Designing a minibinder against bacterial UDP-N-acetylglucosamine kinase

The site on this bacterial UDP-N-acetylglucosamine kinase mixes arginines, nonpolar side chains and exposed loop backbone. Covering such a surface displaces water, so a binder has to balance the benefit of burying nonpolar atoms against the cost of burying polar ones.

Target sequence: MSKNMMIFAGPNGAGKTTLAYEYLDVFNYYYLSADAIATELAPDGKFHDVKIQAGRKFFHQLNNLIAEGKDIIIESTLSGLGFQRIIQRFKQANYTITISFIYLETPEVCIKRIKERVLKGGHHVPEKDVKRRFIRSKNNFWHTYKNQADYWHLFYNTNYSFIEVAIGQDTKFTVTDEALFKLFLRDLNGVT

Starting binder, 63 residues: MSKDFERLGLTPRELAYYEEENKDVFEQAKAQGLDPVEDAADDDKISYAVVVAADRARRARLQ

Predicted starting complex, target first:
């Protein structure tokens, strides 16, 4: 029995959506996005006015997809600890959890990509939040979220060319690019 | 009051329900030396937990 939840993770602007769409082109996954629901509910761009309604709709769709045993893709920065409750729900439903974490060299690269996204109608993220979430997402992935996944992959994004840096299964992992892995570790708390 | 509460888009009552439902996450954030409200604001999915907490509190008052 193979029910799969794939989390594409990393700071804002890291390329989560791009990598997720590569999987959607090959596999029959349902892509569930809270941002997409909010955009549908507030086409005028007033997203905070529909935040609770969007959340209710997201939970409803999530529950239906789980009940139907569908394979599901979710994006998350993992920059907050609250996403653990979503993972716990999938574990309780006997899902295999895979996290693909994407990182960039600096938060300034993330900010540049977000500015380009906003010009195309994407959601704005304040630069201070991008910088904070850049560090928080890496630390939360490494110290908390990878331990809750059955499989995980670490990707470095260079101009939307995704380089695999490490692969994890349960409690073990293999480094496939040592220089980029050293770069990843540079921003982690408690690794010095 | 932190601006992170304003960014959450929650009334004080809704925030209290969120904190009650997510006490373990708040304690985990404190144990890591974080501000739990800032941690909650960084969670892209906070509205899901708010909806659950608010619905639960509403149902409790009606029963």

All structures and outcomes here are computed predictions, plausible but untested by experiment. Each candidate mutates the incumbent, the best binder so far, and its mutations carry forward only if it becomes the new incumbent.

1. The first candidate combines p.Asn22Glu in helix 2 with p.Asp44Leu in a loop. Asn22 hydrogen-bonds to target Arg85, and Asp44 to target Thr77, including its backbone. The candidate is predicted to bind far more weakly. No reliable pose emerges. Leucine's inability to replace those loop hydrogen bonds may matter, though either mutation could be responsible.

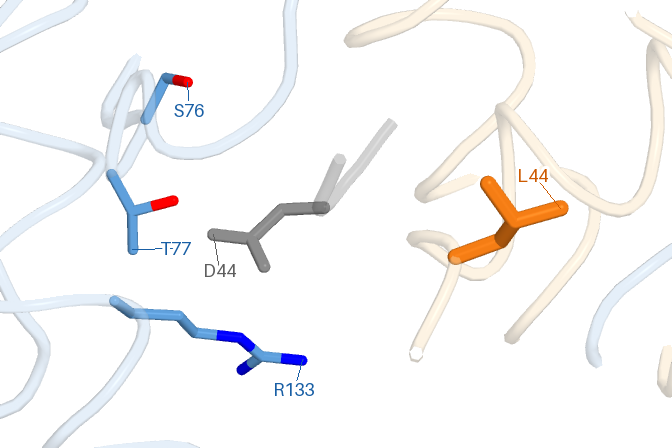
Mutation p.Asp44Leu overlaid on the earlier pose, with the old side chain gray, the new one orange, and target Ser76, Thr77 and Arg133 blue. Throughout, dashed lines are the polar contacts of just the one model drawn; the text goes by what most predictions agree on, which may be fewer bonds.

2. In helix 4, p.Ala49Tyr replaces an alanine with no lasting target contact. This is expected to be a stronger binder and becomes the incumbent. Tyr49 rests against target Arg85, and the added packing apparently outweighs the hydrogen bonds that binder Glu21 and Asn22 lose to that arginine.

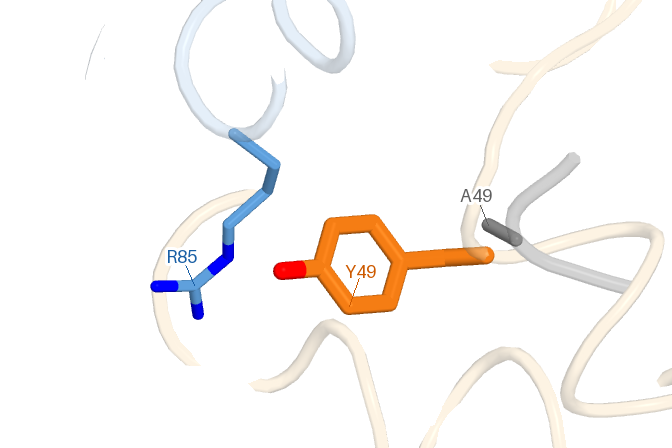
Mutation p.Ala49Tyr beside target Arg85.

3. Next come p.Asp24Trp, p.Asp43Gln and p.Lys45Tyr. In the incumbent, Asp24 forms a salt bridge with target Arg85, Asp43 lies against target Gly80 and Gly82, and Lys45 pairs with target Asp35. The prediction is weaker binding. Trp24 meets target Gln84 and Arg85, Gln43 only grazes the target, and Tyr45 reaches target Ala34, Phe58, Phe83 and Ile86. Lost charge pairs and a looser fit at binder position 43 may outweigh the new packing.

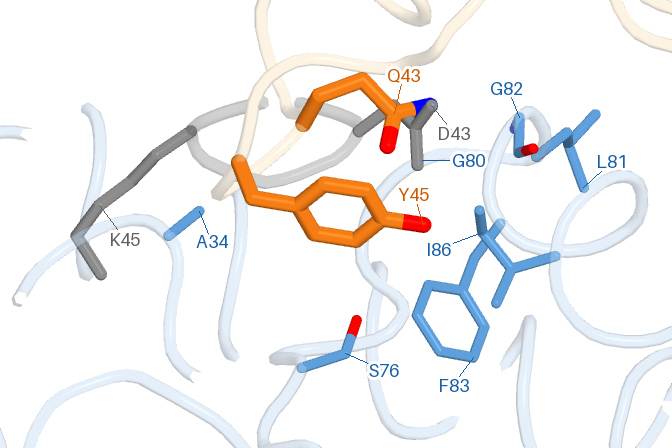
Mutations p.Lys45Tyr and p.Asp43Gln near target Ala34, Gly80, Gly82, Phe83 and Ile86.

4. Mutation p.Ser47Ile changes a helix 4 serine that just brushes target Phe59. A much weaker binder is expected, and the model cannot place it with confidence. The slight original contact does not explain this; perhaps a branched side chain lacks room here.

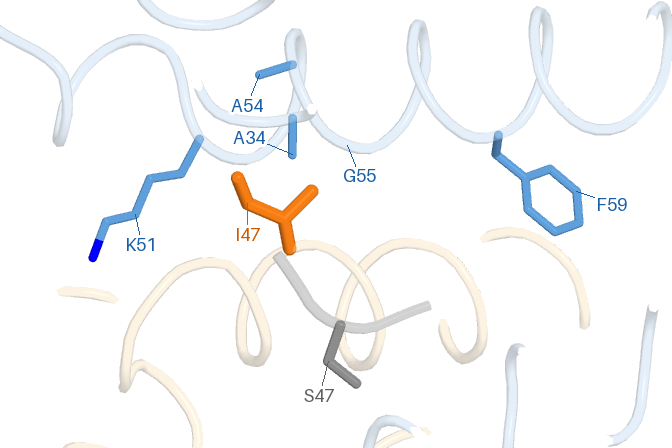
Mutation p.Ser47Ile near target Lys51, Gly55 and Phe59.

5. This candidate carries p.Arg7His, p.Asp42Gly and p.Asp43Thr. Arg7 pairs with target Asp129 but sits near the like charges of target Arg132 and Arg133. Asp42 bridges to both, and to target Arg136, and hydrogen-bonds to target Ser79; Asp43 touches target Gly80 and Gly82. Binding is predicted to be far weaker, with no dependable pose. Removing two acids beside an arginine cluster is a plausible cause.

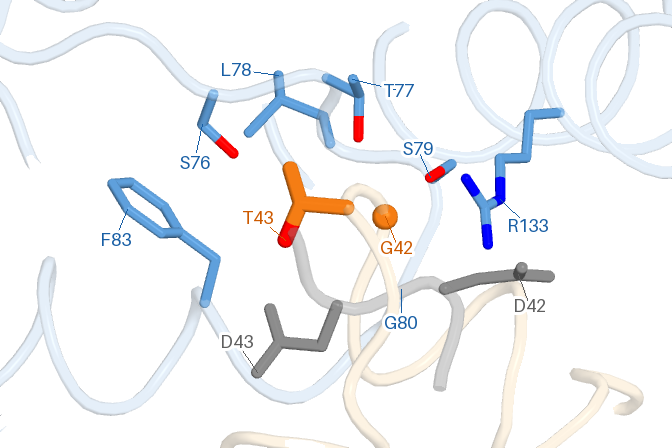
Mutations p.Asp42Gly and p.Asp43Thr overlaid on the earlier pose, near target Ser79, Gly80 and Arg133.

6. Mutations p.Val25Ile, p.Leu34Val and p.Lys45Phe alter residues that contact target Leu81, Arg136 and Asp35, respectively. The candidate is predicted to bind more tightly and takes over as incumbent. Ile25 touches target Leu81 and Gln84, Val34 stays against target Arg136, and Phe45 settles among target Phe58, Ile74, Ser76, Phe83 and Ile86. Burying a ring in this largely nonpolar pocket probably repays the lost salt bridge, although its contribution is not isolated.

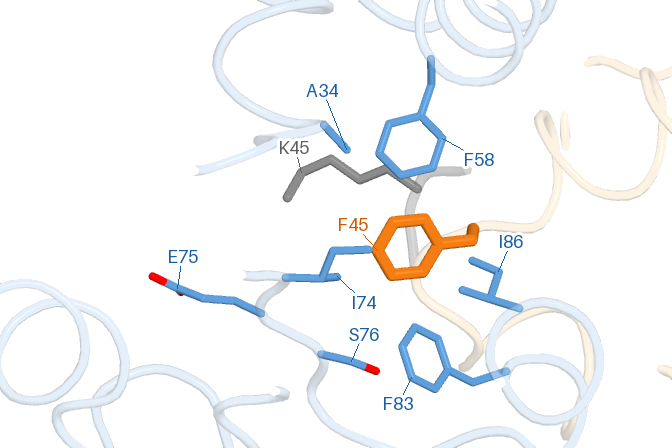
Mutation p.Lys45Phe among target Phe58, Ile74, Phe83 and Ile86, with the old binder overlaid on the new pose.

7. With p.Tyr48Lys, lysine replaces a helix 4 ring lying against target Phe58, Phe59, Leu62 and Ile86. The result is expected to be a weaker binder. Lys48 finds no stable partner, and binder Phe45 and Tyr49 lose contact with target Ile86. A charged chain seems a poor cover for this hydrophobic patch.

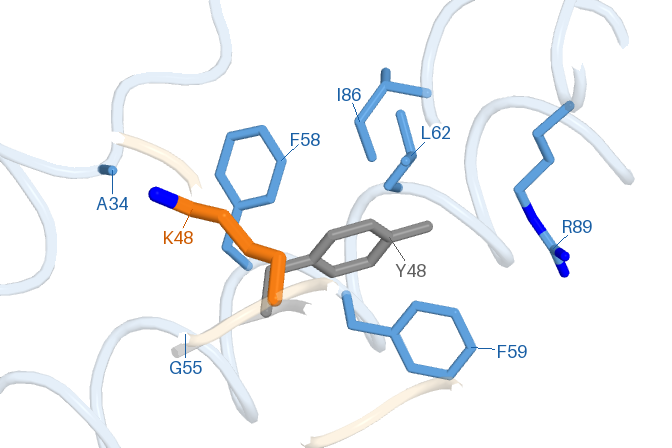
Mutation p.Tyr48Lys near target Phe58, Phe59, Leu62 and Ile86.

8. Mutation p.Ile46Val shortens a helix 4 residue that skims target Lys51. Predicted binding is essentially unchanged, and the incumbent stays. Val46 makes no persistent contact, suggesting that the missing carbon contributes little.

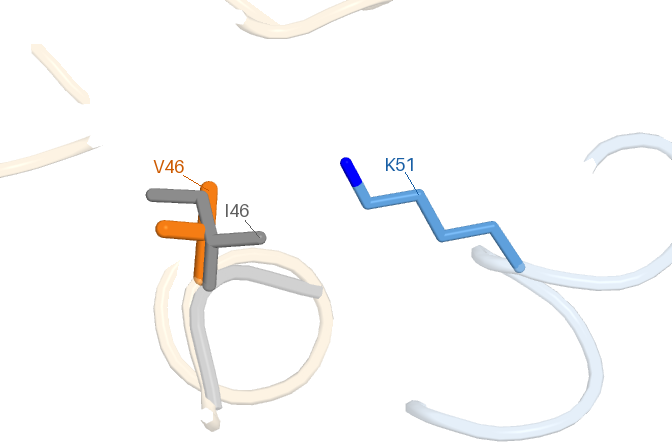
Mutation p.Ile46Val near target Lys51.

9. Here p.Asp39Phe joins p.Tyr48Asp and p.Tyr49Ser. Asp39, in helix 3, hydrogen-bonds to the backbone of target Leu81 and pairs with target Arg136. Tyr48 covers the hydrophobic patch, while Tyr49 hydrogen-bonds to the backbone of target Gly82 and Phe83. This candidate is predicted to bind much more weakly. In a shifted pose, Phe39 touches target Leu81 and Arg136, Asp48 touches target Phe59 and pairs with target Arg89, and Ser49 disengages. New salt bridges apparently cannot replace the lost rings and hydrogen bonds.

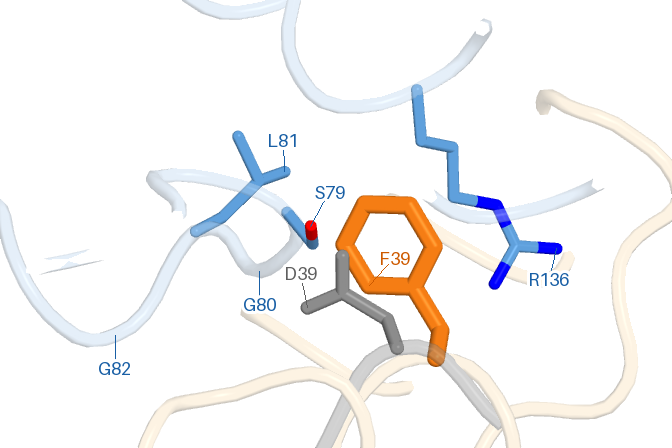
Mutation p.Asp39Phe near target Gly80, Leu81 and Arg136.

10. Two loop residues change in p.Val34Glu and p.Asp43Arg. Val34 leans on target Arg136, and Asp43 now hydrogen-bonds to the backbone of target Gly82 and Phe83. The model predicts a far weaker binder and finds no convincing pose. Backbone amides at the start of a helix generally suit a small acid, so arginine may be the problem, though Glu34 could contribute.

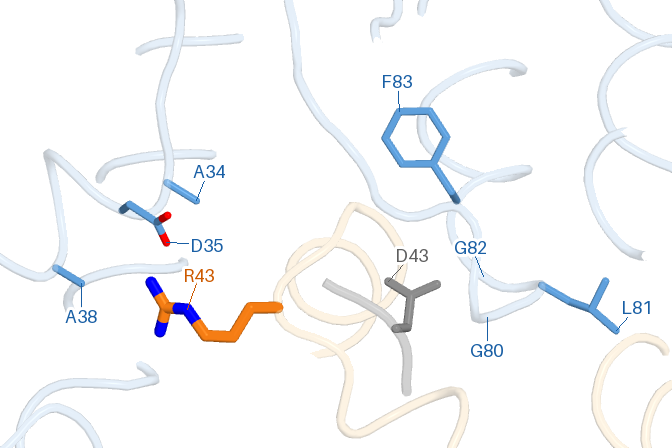
Mutation p.Asp43Arg overlaid on the earlier pose, near target Gly80, Gly82 and Phe83.

11. Together, p.Phe45Asp and p.Tyr48Lys replace the rings that share target Phe58 and Ile86. Weaker binding is expected. Neither new residue holds a target contact, and the binder shifts, bringing its Ile46 against target Ala34 and Phe58. The cost of burying charges on a nonpolar surface likely drives the rearrangement.

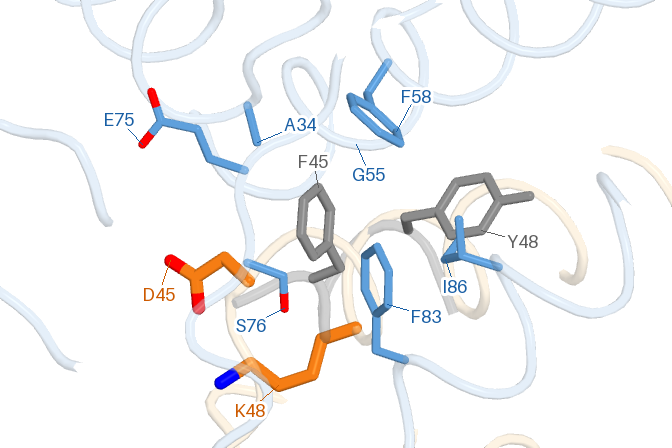
Mutations p.Phe45Asp and p.Tyr48Lys near target Phe58, Phe83 and Ile86.

12. In helix 2, p.Ile25Met exchanges a residue touching target Leu81 and Gln84. The candidate is predicted to bind about as tightly as the incumbent, which remains. Met25 keeps both partners and adds target Arg85, so either nonpolar chain seems adequate.

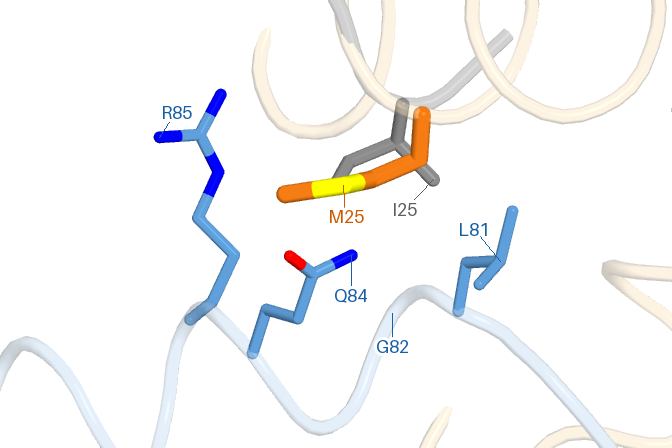
Mutation p.Ile25Met near target Leu81, Gln84 and Arg85.

13. Mutations p.Ser2Lys, near the amino terminus, and p.Ala60Arg, in helix 4, affect residues without regular target partners. This is expected to be a stronger binder, and it becomes the incumbent. Neither new side chain engages the target, so the contacts leave the gain unexplained.

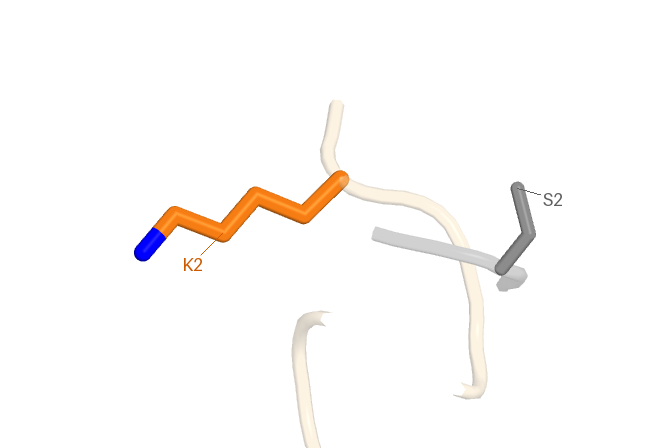
Mutation p.Ser2Lys, with the old binder overlaid on the new pose and no target residue close enough to draw.

14. The next pair is p.Asp43Gly and p.Arg56Glu. Asp43 holds the backbone of target Gly82 and Phe83, whereas binder Arg56, in helix 4, has no consistent target contact. Predicted binding weakens sharply. Gly43 merely grazes target Ser79, Glu56 stays unengaged, and binder Phe45 loses target Phe58. Losing the aspartate may loosen the loop, but the charge reversal could also matter.

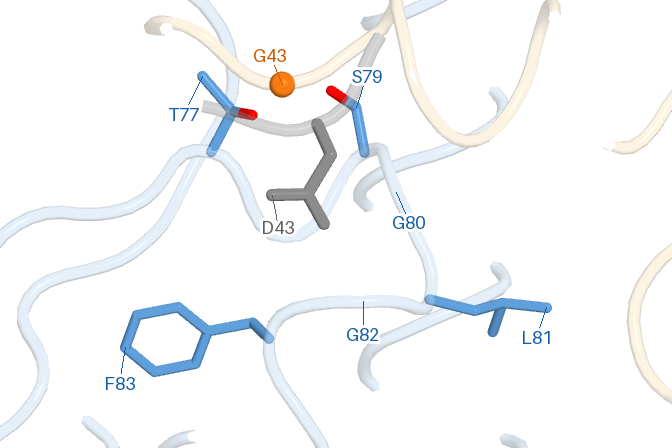
Mutation p.Asp43Gly near target Ser79, Gly82 and Phe83.

15. Within helix 4, p.Val50Tyr and p.Val52Ala replace valines resting on target Ile52 and Phe59, respectively. A far weaker binder is predicted. Tyr50 meets target Lys51 instead, Ala52 makes no lasting contact, and binder Leu8 and Ser47 lose contacts with that lysine. Enlarging one side chain while shrinking another may unseat the helix.

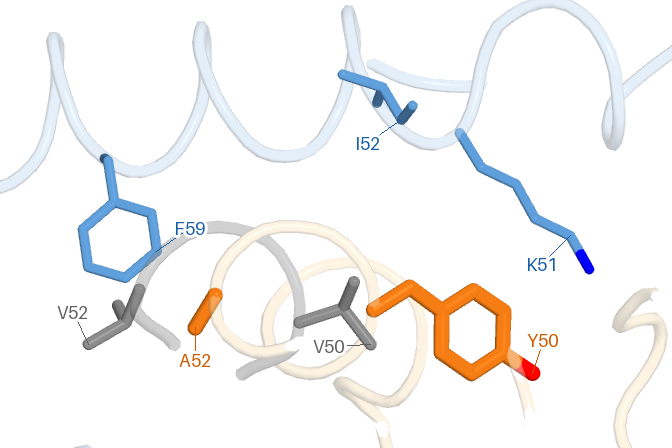
Mutations p.Val50Tyr and p.Val52Ala near target Lys51, Ile52 and Phe59.

16. This candidate combines p.Val50Tyr with p.Arg56Glu, changing the valine on target Ile52 and the unengaged binder arginine. It is predicted to bind much more weakly. The pose moves, leaving Tyr50 in glancing contact with target Arg85 and Glu56 without a partner. Tyrosine may be too bulky here, although neither mutation is tested alone.

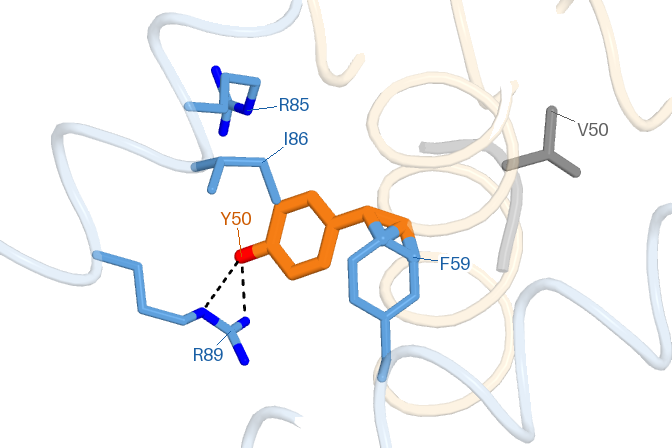
Mutation p.Val50Tyr near target Phe59, Arg85, Ile86 and Arg89, with the old binder overlaid on the new pose.

The best design is candidate 13, carrying p.Ser2Lys, p.Val25Ile, p.Leu34Val, p.Lys45Phe, p.Ala49Tyr and p.Ala60Arg. It is expected to be a far stronger binder than the starting design, and its interface is modelled with confidence.

Final sequence: MKKDFERLGLTPRELAYYEEENKDIFEQAKAQGVDPVEDAADDDFISYYVVVAADRARRRRLQ

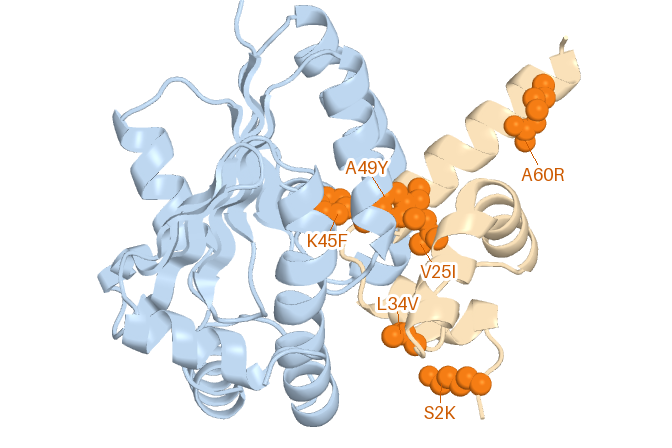
The final complex, with the target pale blue, the binder pale orange and side chains that differ from the start as orange spheres.

The predictions favor an aromatic core bordered by acids. Binder Phe45 and Tyr48 cover the nonpolar surface around target Phe58 and Ile86, while binder Tyr49 adds packing on target Arg85 and hydrogen bonds to the neighbouring backbone. Single mutations support the two tyrosines most directly. Binder Asp24 pairs with target Arg85, and binder Glu38, Asp39 and Asp42 meet the cluster of target Arg132, Arg133 and Arg136. Short acids also appear to suit binder positions 43 and 44, which hydrogen-bond to target backbone, although that evidence comes from combined mutations.

Around this core, the predictions favor isoleucine or methionine at binder position 25, serine at 47 and, less certainly, valines at 50 and 52. They disfavor putting charges in place of the core rings, removing the aspartates at 42 to 44, and adding bulk at 47 or, probably, 50.